# Editing a nanobody against a Pachyviridae helix-turn-helix protein

The target was a DNA-binding helix-turn-helix protein from Pachyviridae.

Target sequence: MAQTYIDHTETEQEIIMQFADYVSERMQNLGITQGFISRETGISQGDISKIIRGLKRPSIVTASRILKAINSEINFNAKR

Starting nanobody, numbered sequentially along the chain: EVQLVESGGGLVQAGGSLRLSCVASGIISSNSILAWYRQPPGNERDWVATIGRTASDYADSVKGRFTVSRDNAKNTLYLQMNSLEPEDTATYYCWDASRRIWGQGTLVTVSS

Backbone model:
């Protein structure tokens, strides 16, 4: 129990917050709401709210669906 | 550079209908977020409706009377306006939120 939380909590939370912050900033820039994203994706507004507040970890598929609704996408880049 | 051109404005009596079009000079992605705004004479530009890939939102003042739609094959955004009222008189602008570009506007005048 405790080891699982300790080993990954900080890194996971940083990634969760980076995604949440990106989505929130895109929503503000585009003038769209959580309800709009919910209707575009079929994801409940409660889940959207938790994800955007950094309270819920989305799967990569869920994150991709949210990004598509805000005219964004996931890109993978190899490091040098 | 993509340009947006509105058309379909004109003079119409209260209770009437008009359909506005906004044609883009280039390809509009199906995921682009597009909107209609309007600027009544002597006033600020007001939001009217937004459309994404499938979802739409409307200002309270136009819900049930206006319908936004898109035809991605024609790179065209539409606004069907029914039950028009004199307060709907304005210059209507289309907006591509993703590219942050405005059309030139089309004037709608609703007479009583």
């Amino acid at each position: 129990m405790a080891q699982t939380y300790i080993d990954h909590t900080e890194t996971e939370q940083e990634i969760i917050m980076q995604f949440a912050d990106y989505v929130s900033e895109r929503m503000q820039n585009l003038g769209i709401t959580q309800g709009f994203i919910s209707r575009e994706t079929g994801i409940s507004q409660g889940d959207i709210s938790k994800i955007i507040r950094g309270l819920k970890r989305p799967s990569i598929v869920t994150a991709s669906r949210i990004l598509k609704a805000i005219n964004s996408e996931i890109n993978f880049n190899a490091k040098r | 550079e993509v340009q947006l051109v509105e058309s379909g404005g004109g003079l119409v009596q209260a209770g009437g209908s008009l359909r506005l079009s906004c044609v883009a000079s280039g390809i509009i992605s199906s995921n682009s977020i597009l909107a209609w705004y309007r600027q009544p004479p002597g006033n600020e530009r007001d939001w009217v409706a937004t459309i994404g890939r499938t979802a739409s939102d409307y200002a309270d003042s136009v819900k049930g009377r206006f319908t936004v739609s898109r035809d991605n094959a024609k790179n065209t955004l539409y606004l069907q306006m029914n039950s028009l009222e004199p307060e709907d008189t304005a210059t209507y602008y289309c907006w591509d939120a993703s590219r942050r570009i405005w059309g030139q506007g089309t004037l709608v005048t609703v007479s009583s």

All structures and binding outcomes here were computed, and none was measured.

## Asp57Thr

In the starting binder, Asp57 of CDR2 formed a salt bridge with target Arg39. With threonine there, computed binding went down, and the edit was dropped. The variant could not be placed reliably on the target, though losing the charge pair was a plausible cause.

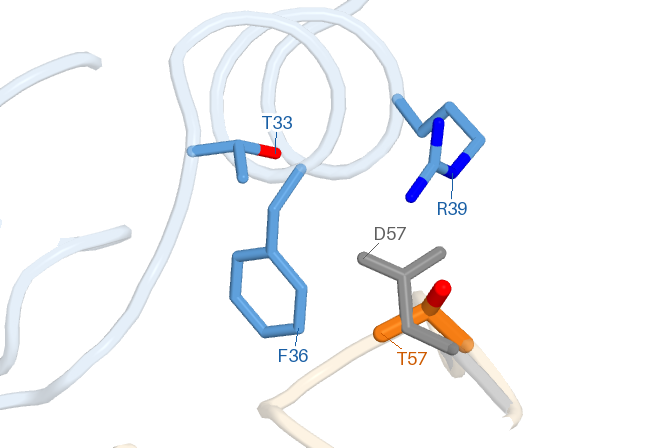
Asp57Thr laid onto the earlier pose, with the old side chain gray, the new one orange, and target Thr33, Phe36 and Arg39 blue. Only one of the repeated predictions is pictured each time, with dashes for its possible hydrogen bonds; only those that persist from model to model count as bonds in the text.

## Ala97Asp

The binder's Ala97, in CDR3, only grazed target Leu30. Aspartate was predicted to bind far better, making this the best design so far. Asp97 formed a salt bridge with target Arg26, lay against Leu30 and hydrogen-bonded to Asn71. The binder's framework residues Tyr37 and Trp47 also gained hydrogen bonds to the target backbone, at Asn29 and Leu30 respectively. The carboxylate probably engaged polar partners that a methyl group could not use.

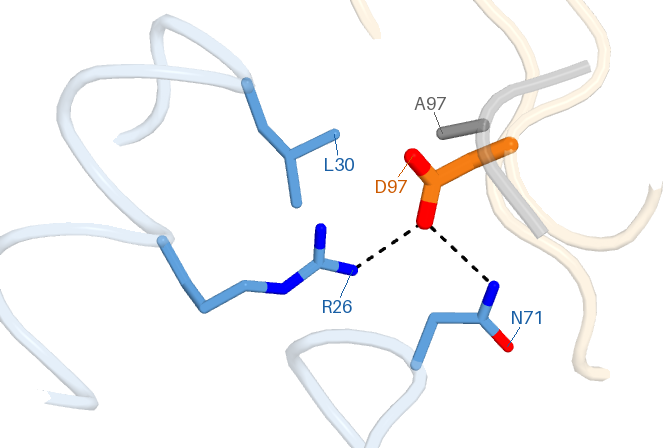
Ala97Asp with target Arg26, Leu30 and Asn71, the old binder laid onto the new pose.

## Arg53Tyr + Thr54Arg + Arg100Glu

Binder Arg53 and Thr54 held target Glu40 through backbone hydrogen bonds, while Arg100 of CDR3 sat near the like charge of target Arg26. Together the edits were expected to reduce affinity sharply and were discarded. No dependable structure emerged to suggest which was responsible.

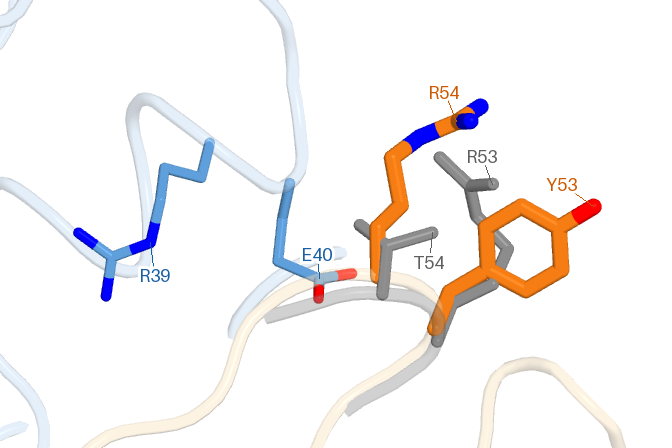
Thr54Arg and Arg53Tyr beside target Arg39 and Glu40.

## Arg100Leu

This edit removed only the binder's positive charge near target Arg26. It was predicted to be neutral, so Arg100 stayed. Leucine found no consistent partner, and any repulsion between the arginines had apparently cost little.

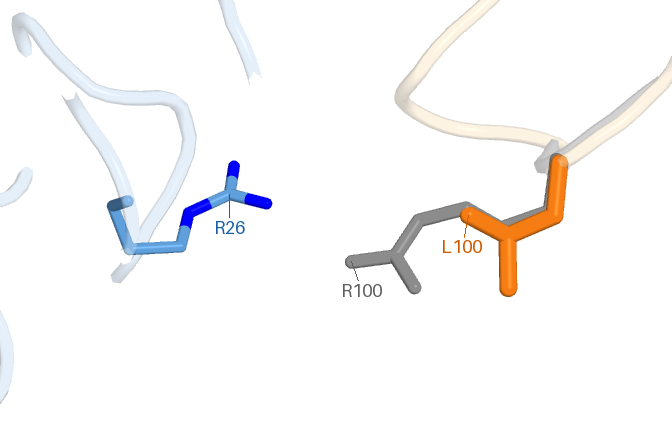
Arg100Leu near target Arg26.

## Ala55Arg

Ala55 in CDR2 nestled against target Phe36, Arg39 and Glu40, with its backbone hydrogen-bonded to Glu40. Computed binding fell steeply with arginine, and alanine was kept. The pose was uncertain, but a long, positive side chain may have been too bulky for this spot beside target Arg39.

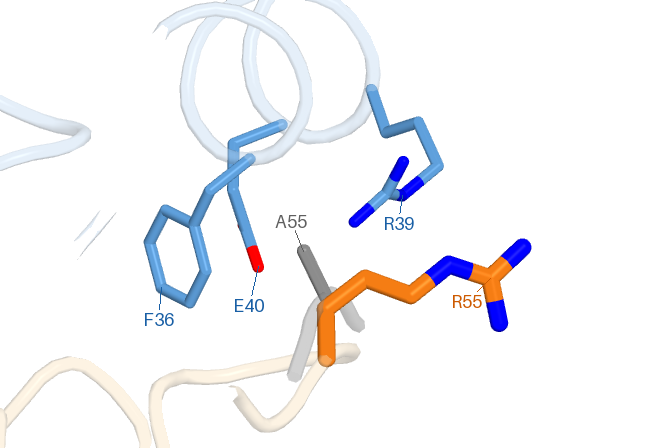
Ala55Arg with target Phe36, Arg39 and Glu40.

## Arg53Asn + Ala55Leu + Ser98Gly

Binder Arg53 and Ala55 both bonded to target Glu40, and Ser98 of CDR3 to target Asn71. The variant was far inferior by the score and was set aside without a trustworthy pose. Crowding at position 55 or loss of the serine hydroxyl could each have contributed.

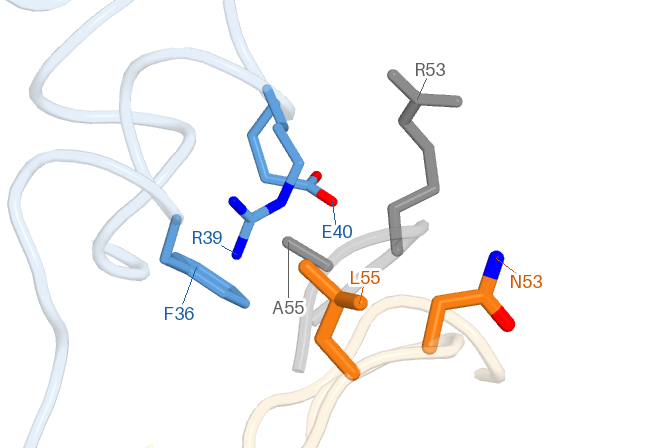
Ala55Leu and Arg53Asn with target Phe36, Arg39 and Glu40.

## Ile33Leu + Thr54Ile + Asp57Thr

Ile33 in CDR1 touched target Leu30, Ile70 and Asn71, and binder Thr54 made a backbone hydrogen bond to target Glu40. Binder Asp57 now lay against target Ile32, Thr33 and Phe36, hydrogen-bonding to Thr33 and pairing with Arg39.

The combination was expected to enhance affinity, and all three edits joined Ala97Asp in the best design so far. Leu33 contacted target Phe36, Ile70 and Asn71. Ile54 kept the backbone bond and added packing against target Arg39 and Glu40, while Thr57 touched target Phe36 and bonded to the Gly31 backbone. Better nonpolar fit may have outweighed the lost salt bridge, although this variant alone could not apportion the credit.

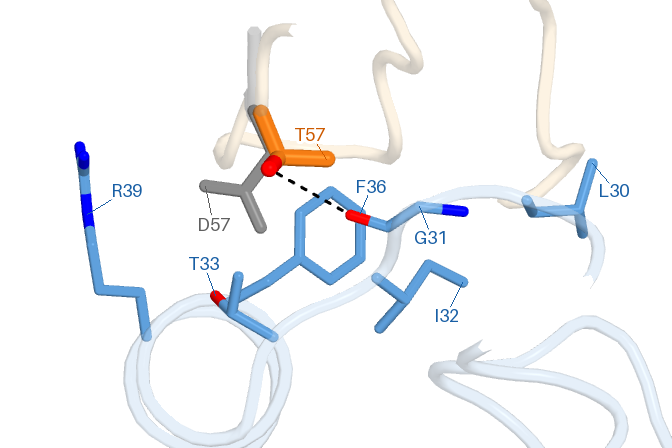
Asp57Thr among target Leu30, Gly31, Ile32, Thr33, Phe36 and Arg39.

## Leu33Met + Arg53Lys + Thr57Ile

Binder Leu33 and Thr57 both touched target Phe36, with Thr57 also bonding to the Gly31 backbone, and binder Arg53 held target Glu40. The variant was predicted to bind far worse and was rejected. Its placement was unresolved. Isoleucine lacks threonine's hydroxyl, but the other edits may have mattered as much.

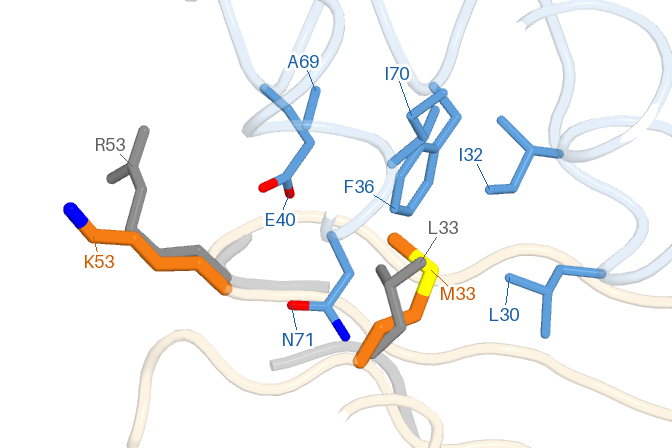
Leu33Met and Arg53Lys with target residues including Phe36, Glu40, Ile70 and Asn71.

## Ile54Leu

Binder Ile54 rested on target Arg39 and Glu40. Computed binding was essentially unchanged with leucine, so isoleucine remained. Leu54 retained the packing and backbone bond to target Glu40, suggesting that the exact branching mattered little.

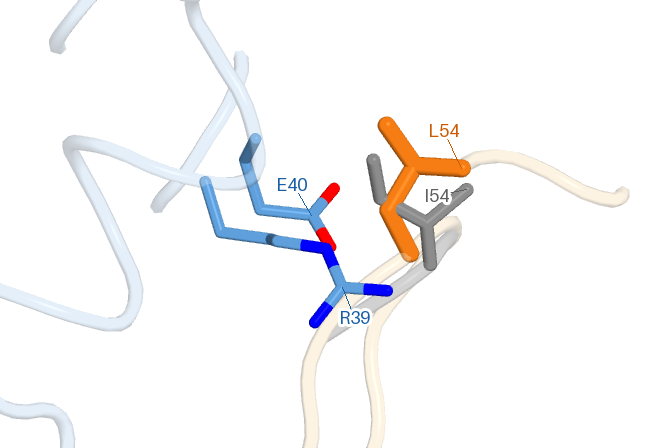
Ile54Leu beside target Arg39 and Glu40.

## Ala55Arg alongside Ile54 and Thr57

With its new neighbors, binder Ala55 still sat against target Phe36, Arg39 and Glu40. Arginine was predicted to be strongly deleterious and was not adopted. Again no reliable pose emerged, consistent with a shortage of room in both backgrounds.

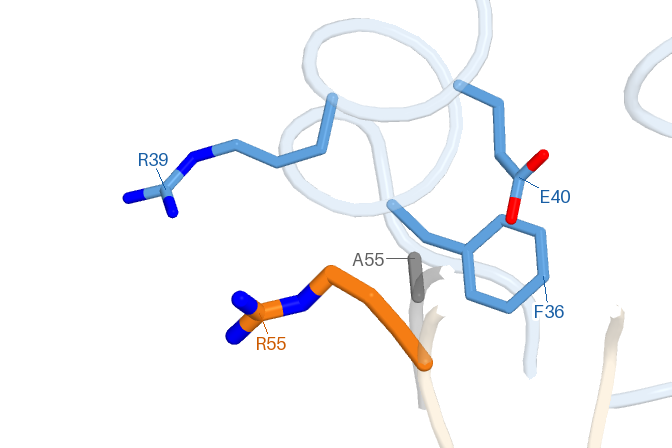
Ala55Arg beside target Phe36, Arg39 and Glu40.

## Thr50Asn

Thr50 in CDR2 leaned on target Leu30 and hydrogen-bonded to its backbone. Asparagine sent computed binding far down, and threonine stayed. The new contacts were uncertain, but a longer amide may have been unable to supply both the bond and the nonpolar contact.

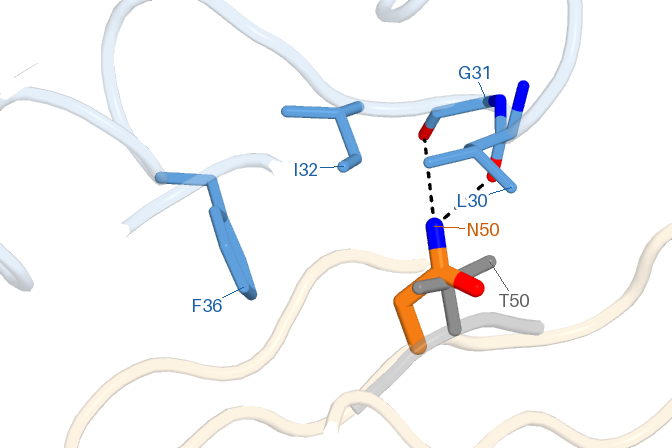
Thr50Asn with target Leu30, Gly31, Ile32 and Phe36.

## Leu33Gly

Binder Leu33 spanned target Phe36, Ile70 and Asn71. Removing its side chain was expected to reduce affinity greatly, so leucine was retained. Gly33 merely brushed target Asn71, while binder Ser32 gained hydrogen bonds to the target backbone at Ala69 and Asn71. These apparently could not replace the hydrophobic packing.

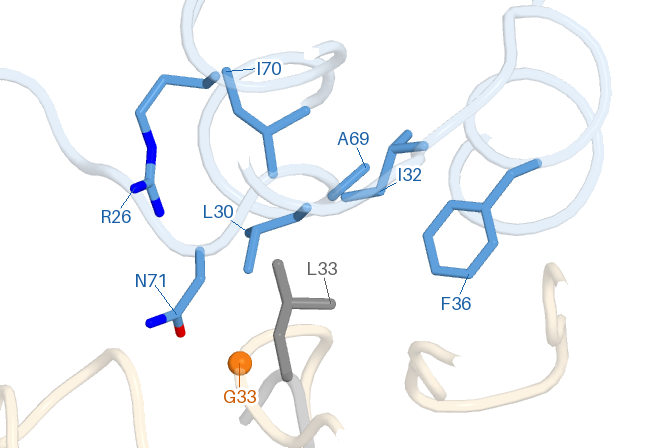
Leu33Gly with target residues including Phe36, Ala69, Ile70 and Asn71.

## Thr57Asp

This edit restored the starting residue where binder Thr57 met target Gly31 and Phe36. The variant was inferior by the score, and Thr57 was kept. Aspartate had nonetheless recovered its salt bridge to target Arg39 and hydrogen bonds to Thr33, while binder Thr50 shifted its packing from target Leu30 to Ile32.

Threonine was thus favored here, although aspartate had been favored in the starting design. The preference probably depended on the other edits, in a way the contacts did not fully explain.

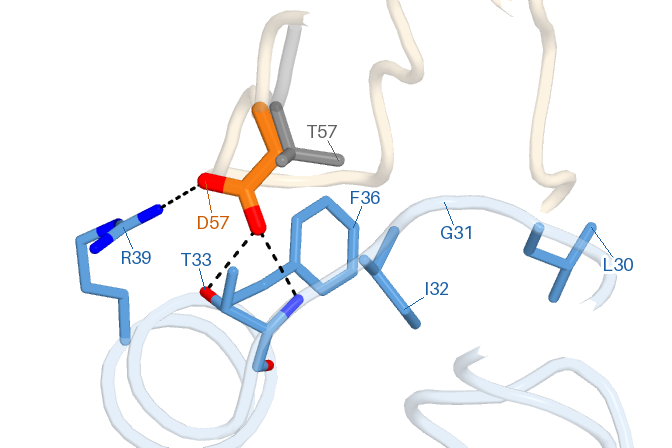
Thr57Asp among target Leu30, Gly31, Ile32, Thr33, Phe36 and Arg39.

## Thr50Ile

Binder Thr50, which touched target Leu30 and bonded to its backbone, was exchanged for another branched residue. The variant was predicted to bind much worse and was dropped. No clear pose was found. Taken with Thr50Asn, this suggested a need for threonine's small size, its hydroxyl or both.

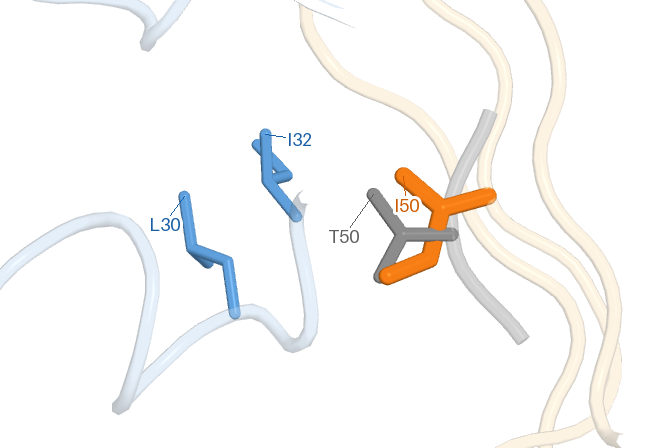
Thr50Ile near target Leu30 and Ile32.

## Gly52Asn

Gly52 in CDR2 made only glancing contact with target Phe36 and Glu40. Computed binding went down with asparagine, so glycine stayed. Asn52 pressed against both residues and bonded to the backbone of target Ala69. However, binder Leu33, Thr50 and Ile54 lost their respective packing against target Phe36, Leu30 and Arg39, so the added bulk probably disturbed its neighbors' fit.

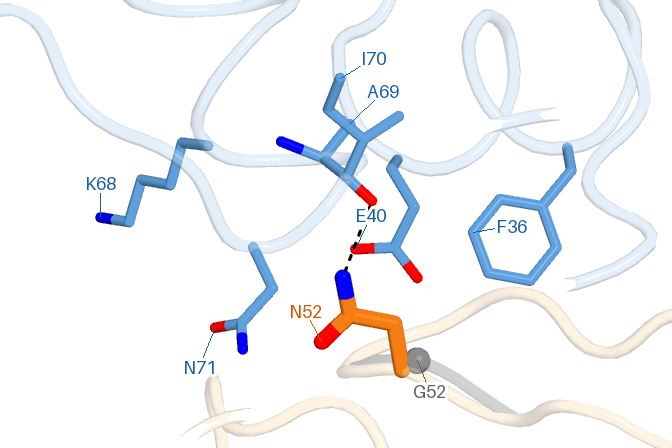
Gly52Asn with target residues including Phe36, Glu40 and Ala69.

## Thr50Trp + Thr57Leu + Asp97Tyr

The two binder threonines bonded to the target backbone at Leu30 and Gly31, and binder Asp97 engaged target Arg26 and Asn71. Replacing all three was predicted to be highly deleterious, and none was carried forward. The complex could not be modelled with confidence, leaving added bulk and lost polar bonds as possible causes.

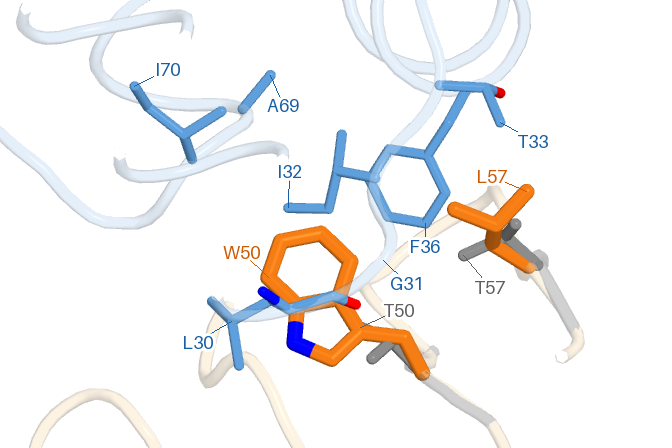
Thr57Leu and Thr50Trp laid onto the earlier pose, with target residues including Leu30, Gly31 and Phe36.

## Ile51Val + Asp97Glu + Ser98Gly

Binder Ile51 skimmed target Phe36. In CDR3, Asp97 paired with target Arg26, and both Asp97 and Ser98 bonded to target Asn71. The variant was far inferior by the score and was discarded. Val51 still skimmed Phe36 and Glu97 kept the salt bridge, but neither CDR3 position retained its bond to Asn71. That loss was a plausible cause, though no edit was tested alone.

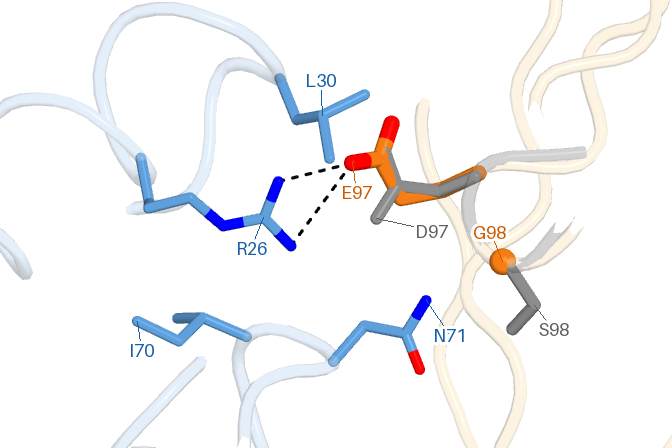
Asp97Glu and Ser98Gly with target Arg26, Leu30, Ile70 and Asn71.

## Asn31Trp + Ser32Thr + Thr50Asn

In CDR1, Asn31 lightly touched target Lys68 and Asn71, and Ser32 had no regular partner. Binder Thr50 held target Leu30. Computed binding dropped sharply, and the edits were left behind. There was no convincing pose, but Thr50Asn had caused a large drop alone and could have accounted for this one.

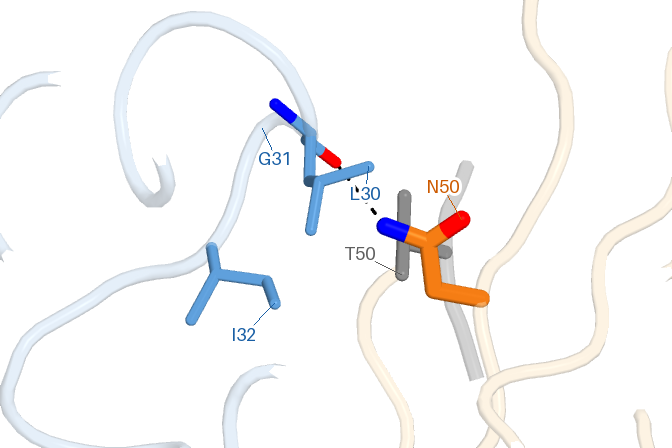
Thr50Asn beside target Leu30, Gly31 and Ile32.

## Arg53Glu + Ala55Ser + Ser98Asn

Binder Arg53 and Ala55 hydrogen-bonded to target Glu40, and binder Ser98 to target Asn71. These edits were expected to reduce affinity greatly and were not kept. Glu53 retained a backbone bond but brought a negative charge close to target Glu40, and Asn98 scarcely reached Asn71. Repulsion and the lost bond probably outweighed a new hydrogen bond from Ser55 to target Arg39.

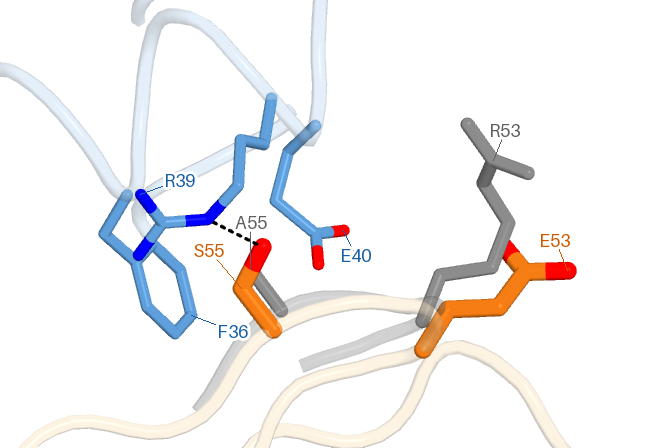
Ala55Ser and Arg53Glu with target Phe36, Arg39 and Glu40.

## Ile33Leu + Thr54Ile + Asp57Thr + Ala97Asp

The best design overall carried these four edits. It was predicted to bind far better than the starting nanobody, with moderate confidence in the modelled interface.

Final sequence: EVQLVESGGGLVQAGGSLRLSCVASGIISSNSLLAWYRQPPGNERDWVATIGRIASTYADSVKGRFTVSRDNAKNTLYLQMNSLEPEDTATYYCWDDSRRIWGQGTLVTVSS

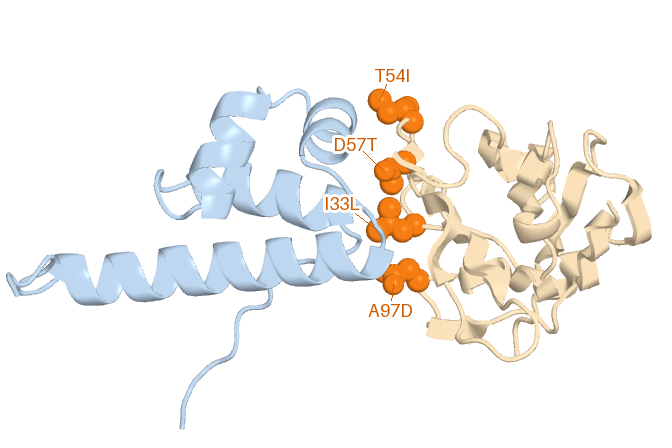
The final complex, with the target pale blue, the binder pale orange and the changed side chains as orange spheres.

## What this target wants from a binder

In CDR3, the predictions favored aspartate at position 97, reaching target Arg26 and Asn71, with Ser98 also bonding to Asn71. In CDR1, they favored a hydrophobic side chain such as Leu33 against target Phe36 and Ile70.

The target backbone from Asn29 to Gly31 was held by hydrogen bonds from binder Tyr37, Trp47, Thr50 and Thr57. Threonine was the preferred residue tried at 50, but at 57 it was preferred only alongside the other retained edits. The binder backbone at 53 to 55 gripped target Glu40, faring best with small residues at 52 and 55 and either isoleucine or leucine at 54.

The predictions argued against adding bulk at binder positions 52 or 55, removing the side chain at 33, or replacing Thr50. Less certainly, since the evidence came from combined edits, they also disfavored a negative charge at 53 and giving up the hydrogen bonds from CDR3 to target Asn71.